Target: Pyocin activator protein PrtN.

Target sequence: MNKTELMLLMKYESPIVPLEKICEAYFGCSKNTAKQKAKSGTLPVPAFRLGKSQKLPWMINIQDLASFIEKNSSEAKREWVGTISQ

Starting binder, a 77-residue minibinder: SVIEELREALLRMARYLQQLAKEESNKEEARRIEEAAEELAEEAKGIESSEELERLMRRLFRIIRRNFPEFEEAENQ

Predicted complex (target, then binder):
Amino acid sequence: MNKTELMLLMKYESPIVPLEKICEAYFGCSKNTAKQKAKSGTLPVPAFRLGKSQKLPWMINIQDLASFIEKNSSEAKREWVGTISQ
Amino acid sequence: SVIEELREALLRMARYLQQLAKEESNKEEARRIEEAAEELAEEAKGIESSEELERLMRRLFRIIRRNFPEFEEAENQ
């Protein structure tokens, strides 16, 4: 666990969060687009349902969301450092 | 399951809180924080109710906010 994961847990007060609640902020897509990507397995993190019904919402594990944020932040930091070293 | 996800999150949070406490320069405060985290982790192991685990998680959040101001955040809906 890191600071990012803890902050997300404190914000959402749950280890899992509905995809539609976070897709615009973290994945830059609408709720409908996010659902399509969840079905096709093309989201940057795994999505799942808490049962077999297709009426159940897609859910995201906060730990996976935190890892996604950290990966993108680390990549951006490496590019930034490389740019200013030139 | 939701209950197991909550328990695992609580145990991971308690462990992280103990890690944060090691950076506390006041050794008595560090000890109190570590003891609180250990107690919460033990309580979480015996709970089979998602409601009780959620209450325990909120207690842990309160400890973190009171002792580590860098974890302050705006009110959420």

The structures and the outcomes described here were all computed, not measured, so whether any design really binds is unknown.

## Candidate 1: E5R/L6F

Both mutations sat near the start of the binder's helix 1, where Glu5 and Leu6 each rested against the target's Pro15. E5R swapped a negative charge for a positive one, and L6F put an aromatic ring in place of a branched aliphatic chain.

Computed binding went up, and both mutations were carried forward. Arg5 kept Pro15 and reached Phe48 as well, while Phe6 touched Ser14 and Pro15. The larger side chains probably covered more of this surface, though the pair was not separated. The new pose also left the binder's Glu54 close to the target's Glu13, two like charges side by side.

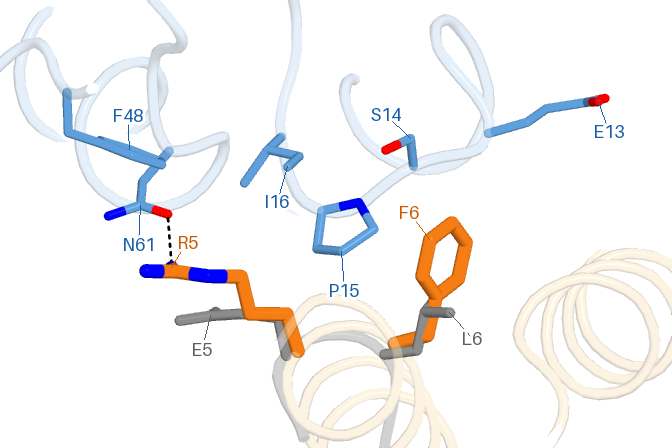
Close-up of E5R/L6F, with the old side chains in gray, the new ones in orange and the target's residues, including Pro15, Ser14 and Phe48, in blue. These views use one predicted model apiece and draw its polar contacts as dashes; the text counts only contacts that most of the models share.

## Candidate 2: R12Y/Y16H/E70D

Two of these positions lay further along helix 1. Arg12 touched the target's Met1 and formed a salt bridge with its Glu5; Tyr16 lay over Met1, Asn2 and Leu6. Glu70, in the C-terminal loop, only grazed Lys3.

Computed binding went down sharply, and the incumbent stayed. The model could not place this candidate with any confidence, so there were no new contacts to read. One likely factor was the loss of Arg12's positive charge opposite Glu5, but three changes came together.

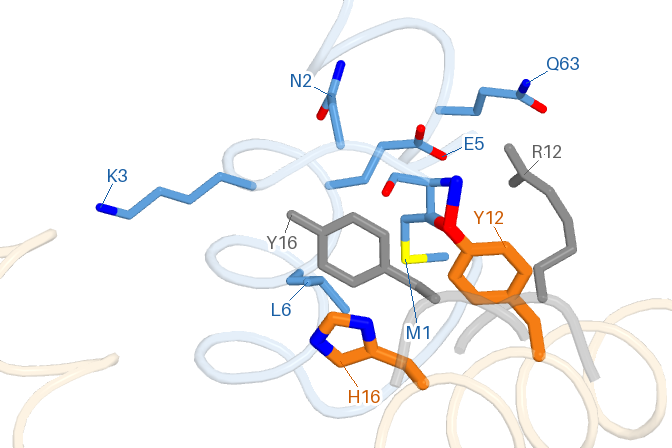
Close-up of R12Y/Y16H beside the target's Met1, Asn2, Lys3, Glu5, Leu6 and Gln63.

## Candidate 3: Y16D/F61T/E70V

Tyr16 again covered Met1, Asn2 and Leu6. Phe61, in helix 3, sat against the target's Leu9, Met10 and Glu13, and Glu70 made its slight contact with Lys3. The mutations put a charged residue at 16, a small polar one at 61 and an aliphatic one at 70.

The incumbent survived this one too: computed binding dropped by a large margin, with no trustworthy placement. Y16D and F61T both removed a large aromatic side chain from mostly nonpolar surroundings, which probably hurt, in shares that cannot be assigned.

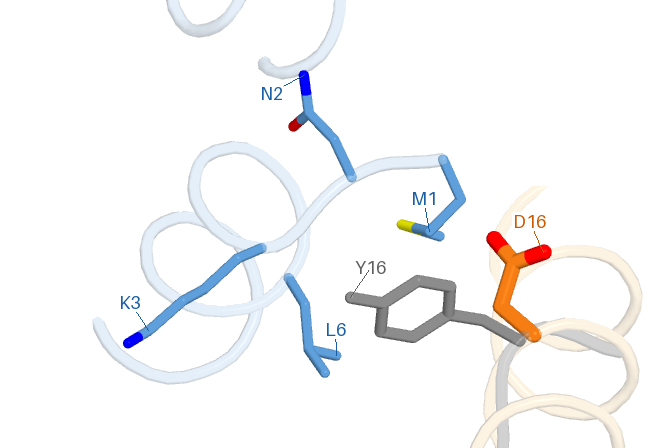
Close-up of Y16D, laid onto the earlier design's pose, near the target's Met1, Asn2, Lys3 and Leu6.

## Candidate 4: A9V/R12L/M57A

Ala9 lay on helix 1 with light contact to the target's Met1, Leu9 and Pro15. Arg12 held its salt bridge with Glu5, and Met57, on helix 3, lightly touched Glu13 and Ser14. Here 9 became bulkier, 12 lost its charge and 57 shrank.

Far weaker computed binding followed, the pose was again uncertain, and the incumbent was kept. Leucine cannot form a salt bridge with Glu5, which may be part of the reason.

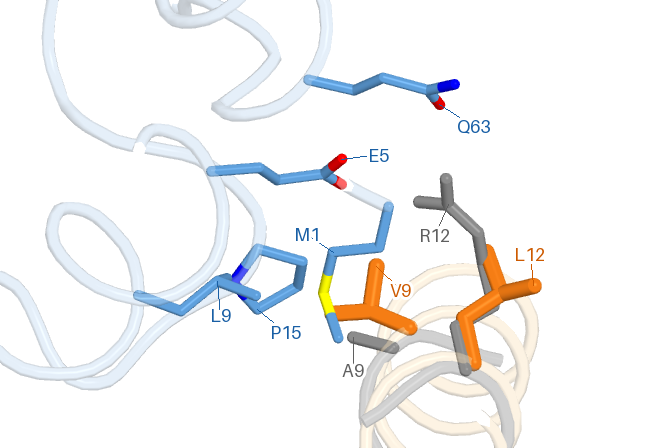
Close-up of A9V/R12L with the target's Met1, Glu5, Leu9, Pro15 and Gln63.

## Candidate 5: F6V/M57W

Phe6, carried forward from the first candidate, touched Ser14 and Pro15. Met57 made its light contact with Glu13 and Ser14. One mutation cut a side chain down; the other built one up.

Computed binding went down a great deal. No reliable pose came back, and the incumbent was retained. Valine offers less nonpolar surface than phenylalanine, and tryptophan is much bulkier than methionine; either size change could have been at fault.

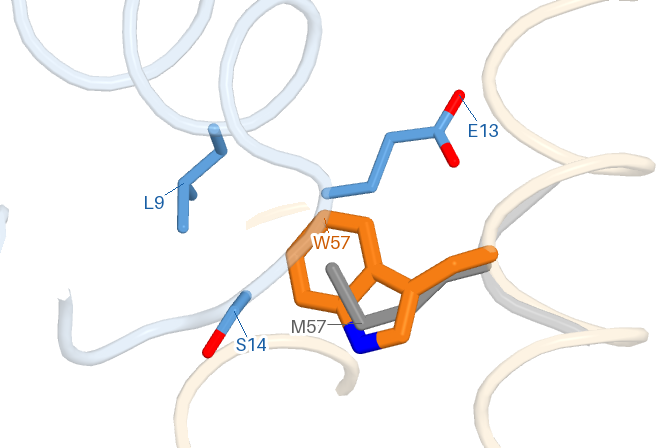
Close-up of M57W, laid onto the earlier design's pose, near the target's Leu9, Glu13 and Ser14.

## Candidate 6: R12Q/F61H

Arg12 faced Met1 and Glu5 of the target, and Phe61 covered Leu9, Met10 and Glu13. Glutamine kept polarity at 12 but not charge; histidine kept a ring at 61 but a more polar one.

The result was a steep fall in computed binding, without a dependable pose, and the incumbent held. Losing the charge opposite Glu5 and adding polarity beside Leu9 and Met10 were both plausible causes.

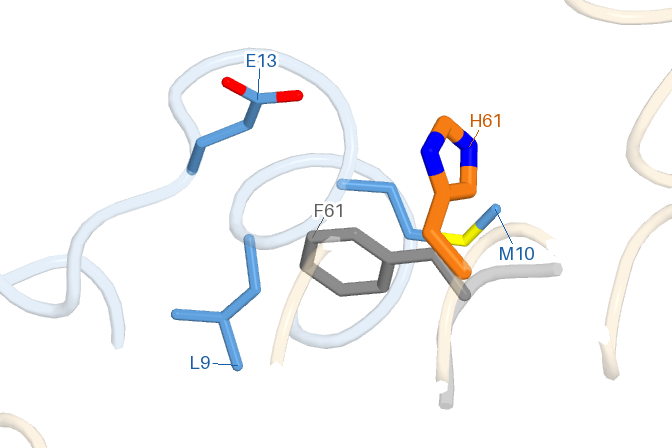
Close-up of F61H with the target's Leu9, Met10 and Glu13.

## Candidate 7: I64R/E70P

Ile64, on helix 3, was buried against the target's Leu6 and Met10. Glu70 had only its marginal contact with Lys3. I64R introduced a long, charged side chain, and E70P a proline.

Computed binding fell heavily, and neither mutation was kept. The binder was modelled in a different pose, where Arg64 lay against Ala47 and Phe48 and its side chain hydrogen-bonded to the backbone of Ala47. Pro70 had no lasting contact. A positive charge probably suited the nonpolar spot between Leu6 and Met10 poorly.

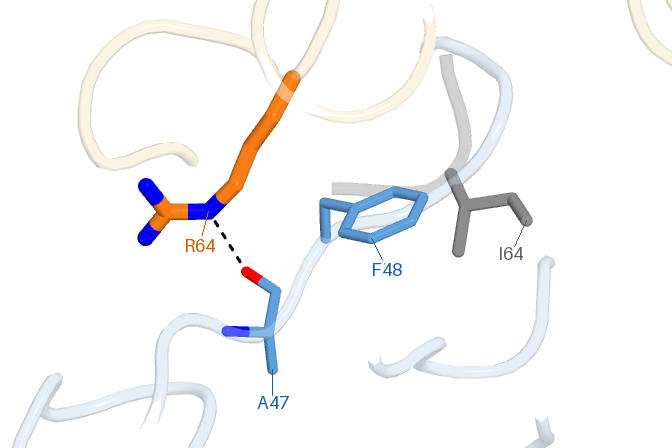
Close-up of I64R in the new pose, with the old binder laid onto it, near the target's Ala47 and Phe48.

## Candidate 8: R65S/F71I

Arg65, on helix 3, lay along the target's Met10. Phe71, in the C-terminal loop, spanned Lys3, Leu6, Met7 and Met10. Both positions received smaller side chains.

This pair cost a great deal of computed binding, and the incumbent stood. Ile71 kept Lys3 and Leu6 but lost Met7 and Met10, Ser65 hardly reached Met10, and Ile64 let go of Met10 too. New contacts from Ala9, Met57 and Glu75 did not make up for this. The smaller side chains probably left Met10 poorly covered.

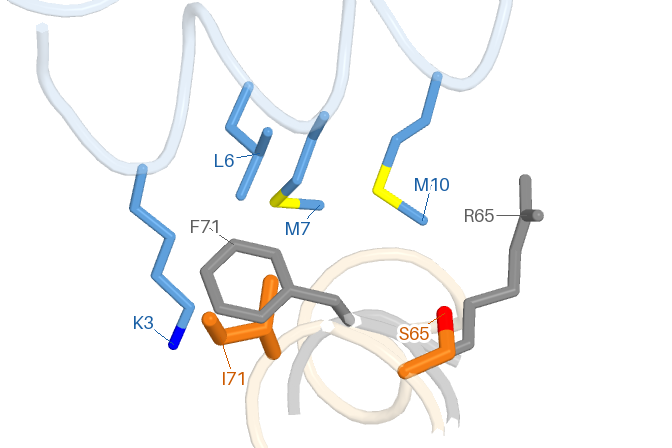
Close-up of R65S/F71I with the target's Lys3, Leu6, Met7 and Met10.

## Candidate 9: R58M/F61I/E70N

Arg58, on helix 3, formed a salt bridge with the target's Glu13. Phe61 touched Leu9, Met10 and Glu13, and Glu70 skimmed Lys3. The mutations removed a charge at 58, a ring at 61 and another charge at 70.

Computed binding was essentially unchanged, so the incumbent remained. Met58 still lay against Glu13, while Ile61 kept only Met10. Ala9 and Met57 gained contacts with Leu9 and Glu13 respectively, and Phe71's backbone hydrogen-bonded to Lys3. These gains may have offset the losses.

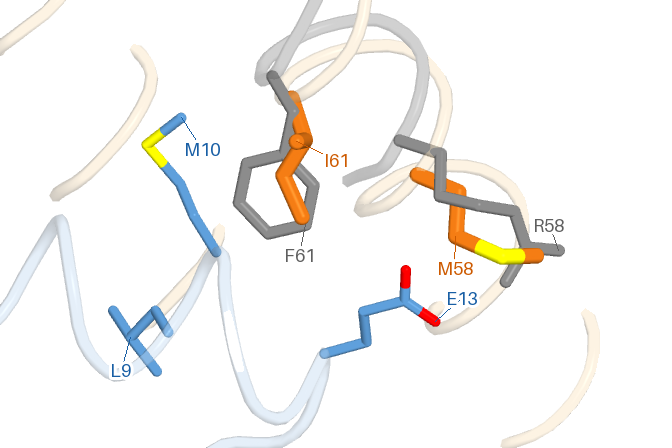
Close-up of R58M/F61I with the target's Leu9, Met10 and Glu13.

## Candidate 10: R5L/N76P

Arg5, also from the first candidate, touched Pro15 and Phe48. Asn76, near the C-terminal end, had no steady contact with the target. Leucine replaced the charged side chain, and proline the polar one.

Computed binding rose, and R5L and N76P entered the incumbent. Leu5 settled against Pro15 and Ile16, a nonpolar side chain on nonpolar neighbors, and Pro76 came to rest on Glu13. Which of the two mattered more was not resolved.

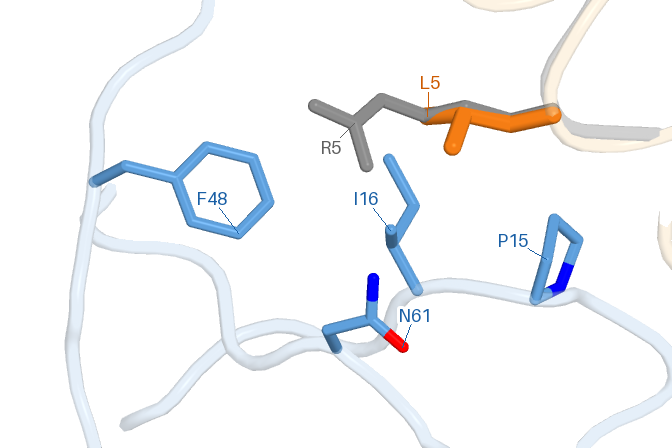
Close-up of R5L with the target's Pro15, Ile16, Phe48 and Asn61.

## Candidate 11: V2E/Y16F

Val2, at the start of helix 1, touched the target's Leu50. Tyr16 covered Met1, Asn2 and Leu6. V2E brought in a negative charge; Y16F removed only a hydroxyl group.

There was no real change in computed binding, and the incumbent was left alone. Glu2 made just a glancing contact with Leu50, while Phe16 kept all three of Tyr16's neighbors. The ring probably mattered more at 16 than the hydroxyl, although small opposing effects could have cancelled.

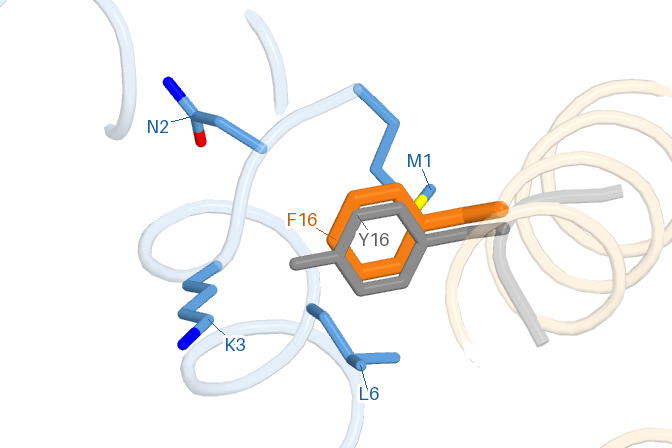
Close-up of Y16F with the target's Met1, Asn2, Lys3 and Leu6.

## Candidate 12: A9G/A74K

Ala9 had its light contacts with Met1, Leu9 and Pro15. Ala74, in the C-terminal loop, sat on the target's Met7 and Met10. One mutation removed a methyl group, and the other added a long, positively charged chain.

Computed binding went down by a wide margin, leaving the incumbent in place. Gly9 retained only a faint contact with Met1, and Lys74 had no steady partner. A charged side chain was probably a poor match for the two methionines, but A9G may have contributed.

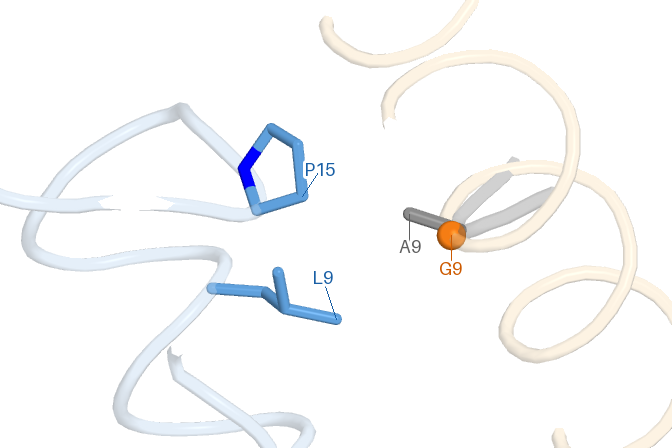
Close-up of A9G with the target's Leu9 and Pro15.

## Candidate 13: V2L/M13A/E54R

Val2 touched Leu50, and Met13, on helix 1, lay against Met1, Leu6 and Leu9. Glu54, on helix 3, was the residue whose negative charge sat near Glu13. The mutations lengthened 2, trimmed 13 and reversed the charge at 54.

Computed binding went up, and all three mutations joined the incumbent. Leu2 moved to Ile16, and Ala13 kept only Met1. Arg54 lay against Glu13, its side chain hydrogen-bonding to that residue's backbone. Ala9 now touched Leu9, and Met57 touched Leu9 and Glu13. Replacing like charges with opposite ones at 54 was a likely help, though not an isolated one.

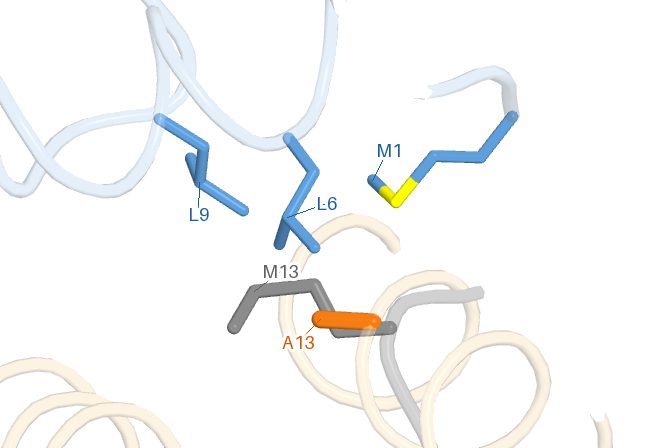
Close-up of M13A with the target's Met1, Leu6 and Leu9.

## Candidate 14: R12Y/A13W/F61W

Arg12 still paired with Glu5, the new Ala13 touched Met1, and Phe61 covered Leu9, Met10 and Glu13. All three positions received large aromatic side chains.

Computed binding collapsed, the pose was unreliable, and the incumbent was unchanged. Added bulk at 13 and 61 and the missing charge at 12 were all possible reasons.

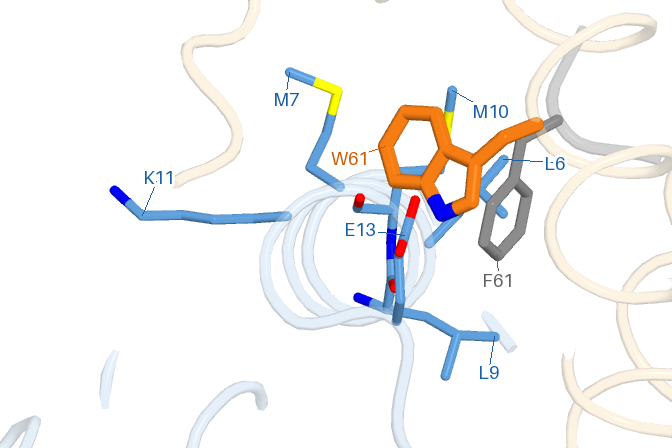
Close-up of F61W, laid onto the earlier design's pose, near target residues including Leu9, Met10 and Glu13.

## Candidate 15: L5R/M57L

Leu5 rested on Pro15, and Met57 on Leu9 and Glu13. L5R restored the arginine seen earlier; M57L exchanged one nonpolar side chain for another.

Computed binding stayed level, and the incumbent was kept. Arg5 still lay on Pro15, Leu57 only brushed Leu9, and Arg12 gained a hydrogen bond to Gln63. Arginine's long chain can cover a proline too, which may be why position 5 tolerated it.

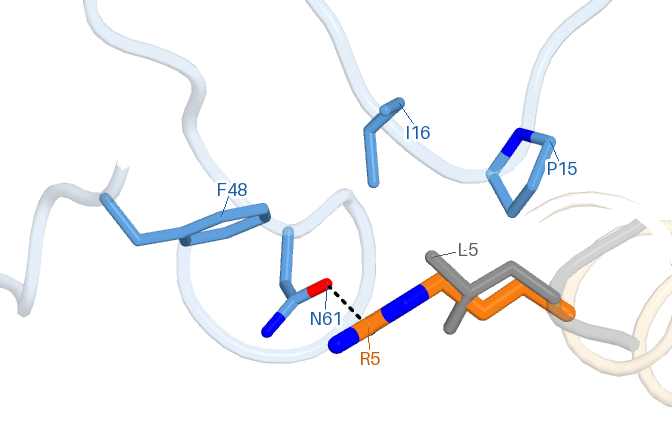
Close-up of L5R with the target's Pro15, Ile16, Phe48 and Asn61.

## Candidate 16: E75D/P76I

Both positions were in the C-terminal loop. Glu75 came close to Met10 and Lys11 without much contact, and Pro76 lay on Glu13. The mutations shortened an acidic side chain and replaced the proline.

Computed binding hardly moved, so the incumbent stayed. Asp75 had no steady contact, Ile76 just reached Lys11, and the neighboring Gln77 lost its contacts with Lys11. The contacts at this end of the binder probably contributed little.

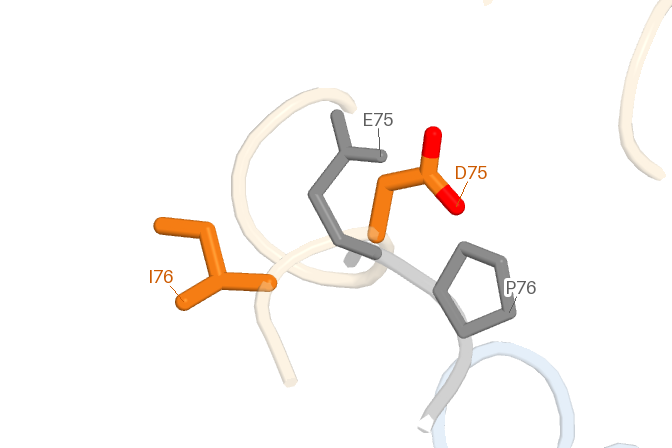
Close-up of E75D/P76I in the new pose, with the old binder laid onto it and no target residue close enough to be drawn.

## Candidate 17: A9L/R58L

Ala9 touched Leu9, and Arg58 held its salt bridge with Glu13. Leucine enlarged the first position and neutralized the second.

Computed binding dropped steeply, and both mutations were discarded. Leu9 of the binder touched the target's Leu9 and Pro15, Leu58 remained against Glu13 without the salt bridge, and Ala13 lost Met1. Since R58M had been tolerated in an earlier combination, the extra bulk at 9 was the likelier problem, but this was not tested alone.

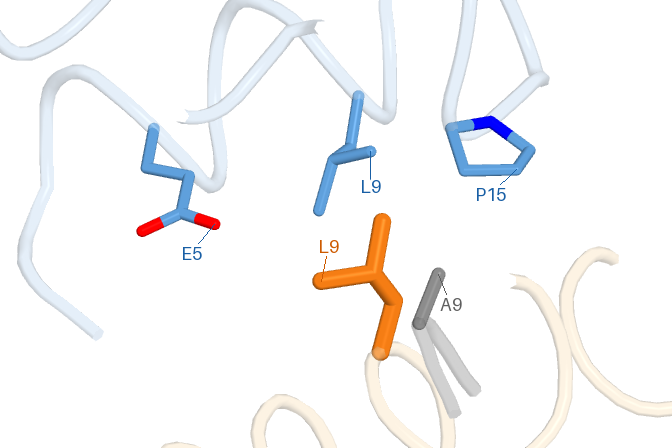
Close-up of A9L with the target's Glu5, Leu9 and Pro15.

## Candidate 18: L2E/F61M

Leu2 touched Ile16, and Phe61 covered Leu9, Met10 and Glu13. One mutation put a negative charge at 2; the other replaced a ring with a flexible nonpolar chain.

Computed binding went down, though not drastically, and the incumbent remained. Glu2 had only a trace of contact with Leu50. Met61 kept Leu9 and Met10 and added Leu6 but gave up Glu13, which Met57 lost as well. A charge in place of Leu2's nonpolar contact may have contributed.

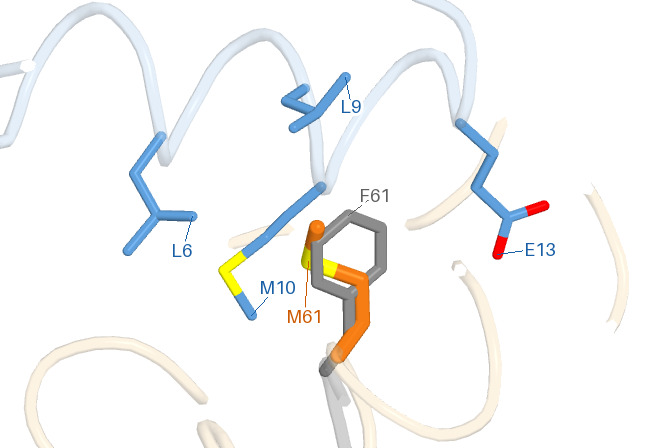
Close-up of F61M with the target's Leu6, Leu9, Met10 and Glu13.

## Candidate 19: E73R/Q77N

Glu73 had no steady contact. Gln77, the last residue, touched Lys11 and Tyr12 and shared a backbone-to-backbone hydrogen bond with Lys11. The mutations reversed a charge and shortened a side chain.

Computed binding was flat, and the incumbent was not replaced. Arg73 still touched nothing steadily, and Asn77 kept a hydrogen bond to Lys11 but not the contact with Tyr12. With so little changed at the interface, a flat result was unsurprising.

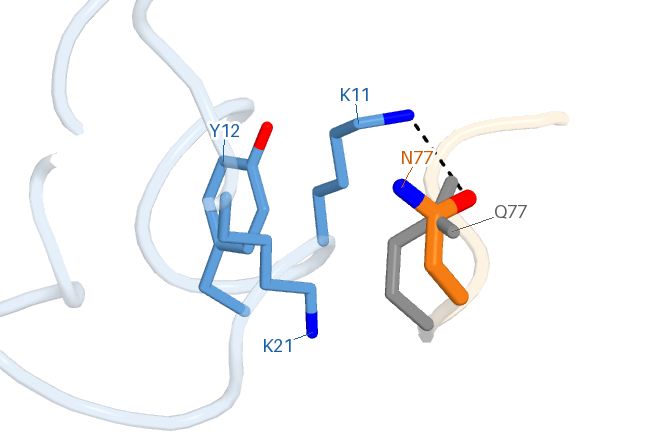
Close-up of Q77N with the target's Lys11, Tyr12 and Lys21.

## Final design

The best design was candidate 13, which carried V2L, E5L, L6F, M13A, E54R and N76P relative to the start. Its computed binding was far above the starting binder's, and its modelled interface was confident.

Final sequence: SLIELFREALLRAARYLQQLAKEESNKEEARRIEEAAEELAEEAKGIESSEELRRLMRRLFRIIRRNFPEFEEAEPQ

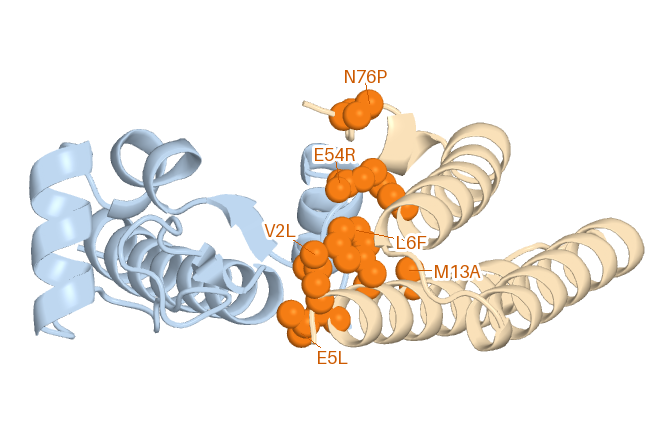
The whole final complex, with the target in pale blue, the binder in pale orange and the side chains that differ from the start as orange spheres.

## What this target wants from a binder

The predictions favored a nonpolar core with charges placed at its edge. Phe61, Ile64 and Phe71 covered the target's Leu6, Leu9 and Met10, with Phe71 also reaching Met7. Polar or small replacements there came with large losses, always alongside other mutations. Position 61 was not strictly aromatic: isoleucine was tolerated in one combination, while tryptophan appeared in one that failed. Ala74 also belonged to this nonpolar area, and lysine there was a poor bet.

On helix 1, position 16 favored a large aromatic ring, with phenylalanine doing about as well as tyrosine. Position 12 favored arginine, facing Glu5: every combination with tyrosine, leucine or glutamine fell far behind. Position 9 favored alanine, since glycine, valine and leucine all appeared in failing combinations. Near Pro15, phenylalanine suited position 6, and position 5 accepted leucine or arginine.

Around Glu13, a positive charge at 54 looked better than a negative one. Arg58's salt bridge was reasonable to keep but not clearly essential. The last few residues, 75 to 77, tolerated change.

The main things to avoid were charge or polarity against the leucines and methionines, extra bulk at position 9, and loss of the arginine facing Glu5. Because every candidate combined mutations, these remained predicted preferences, and single mutations would be the way to test them.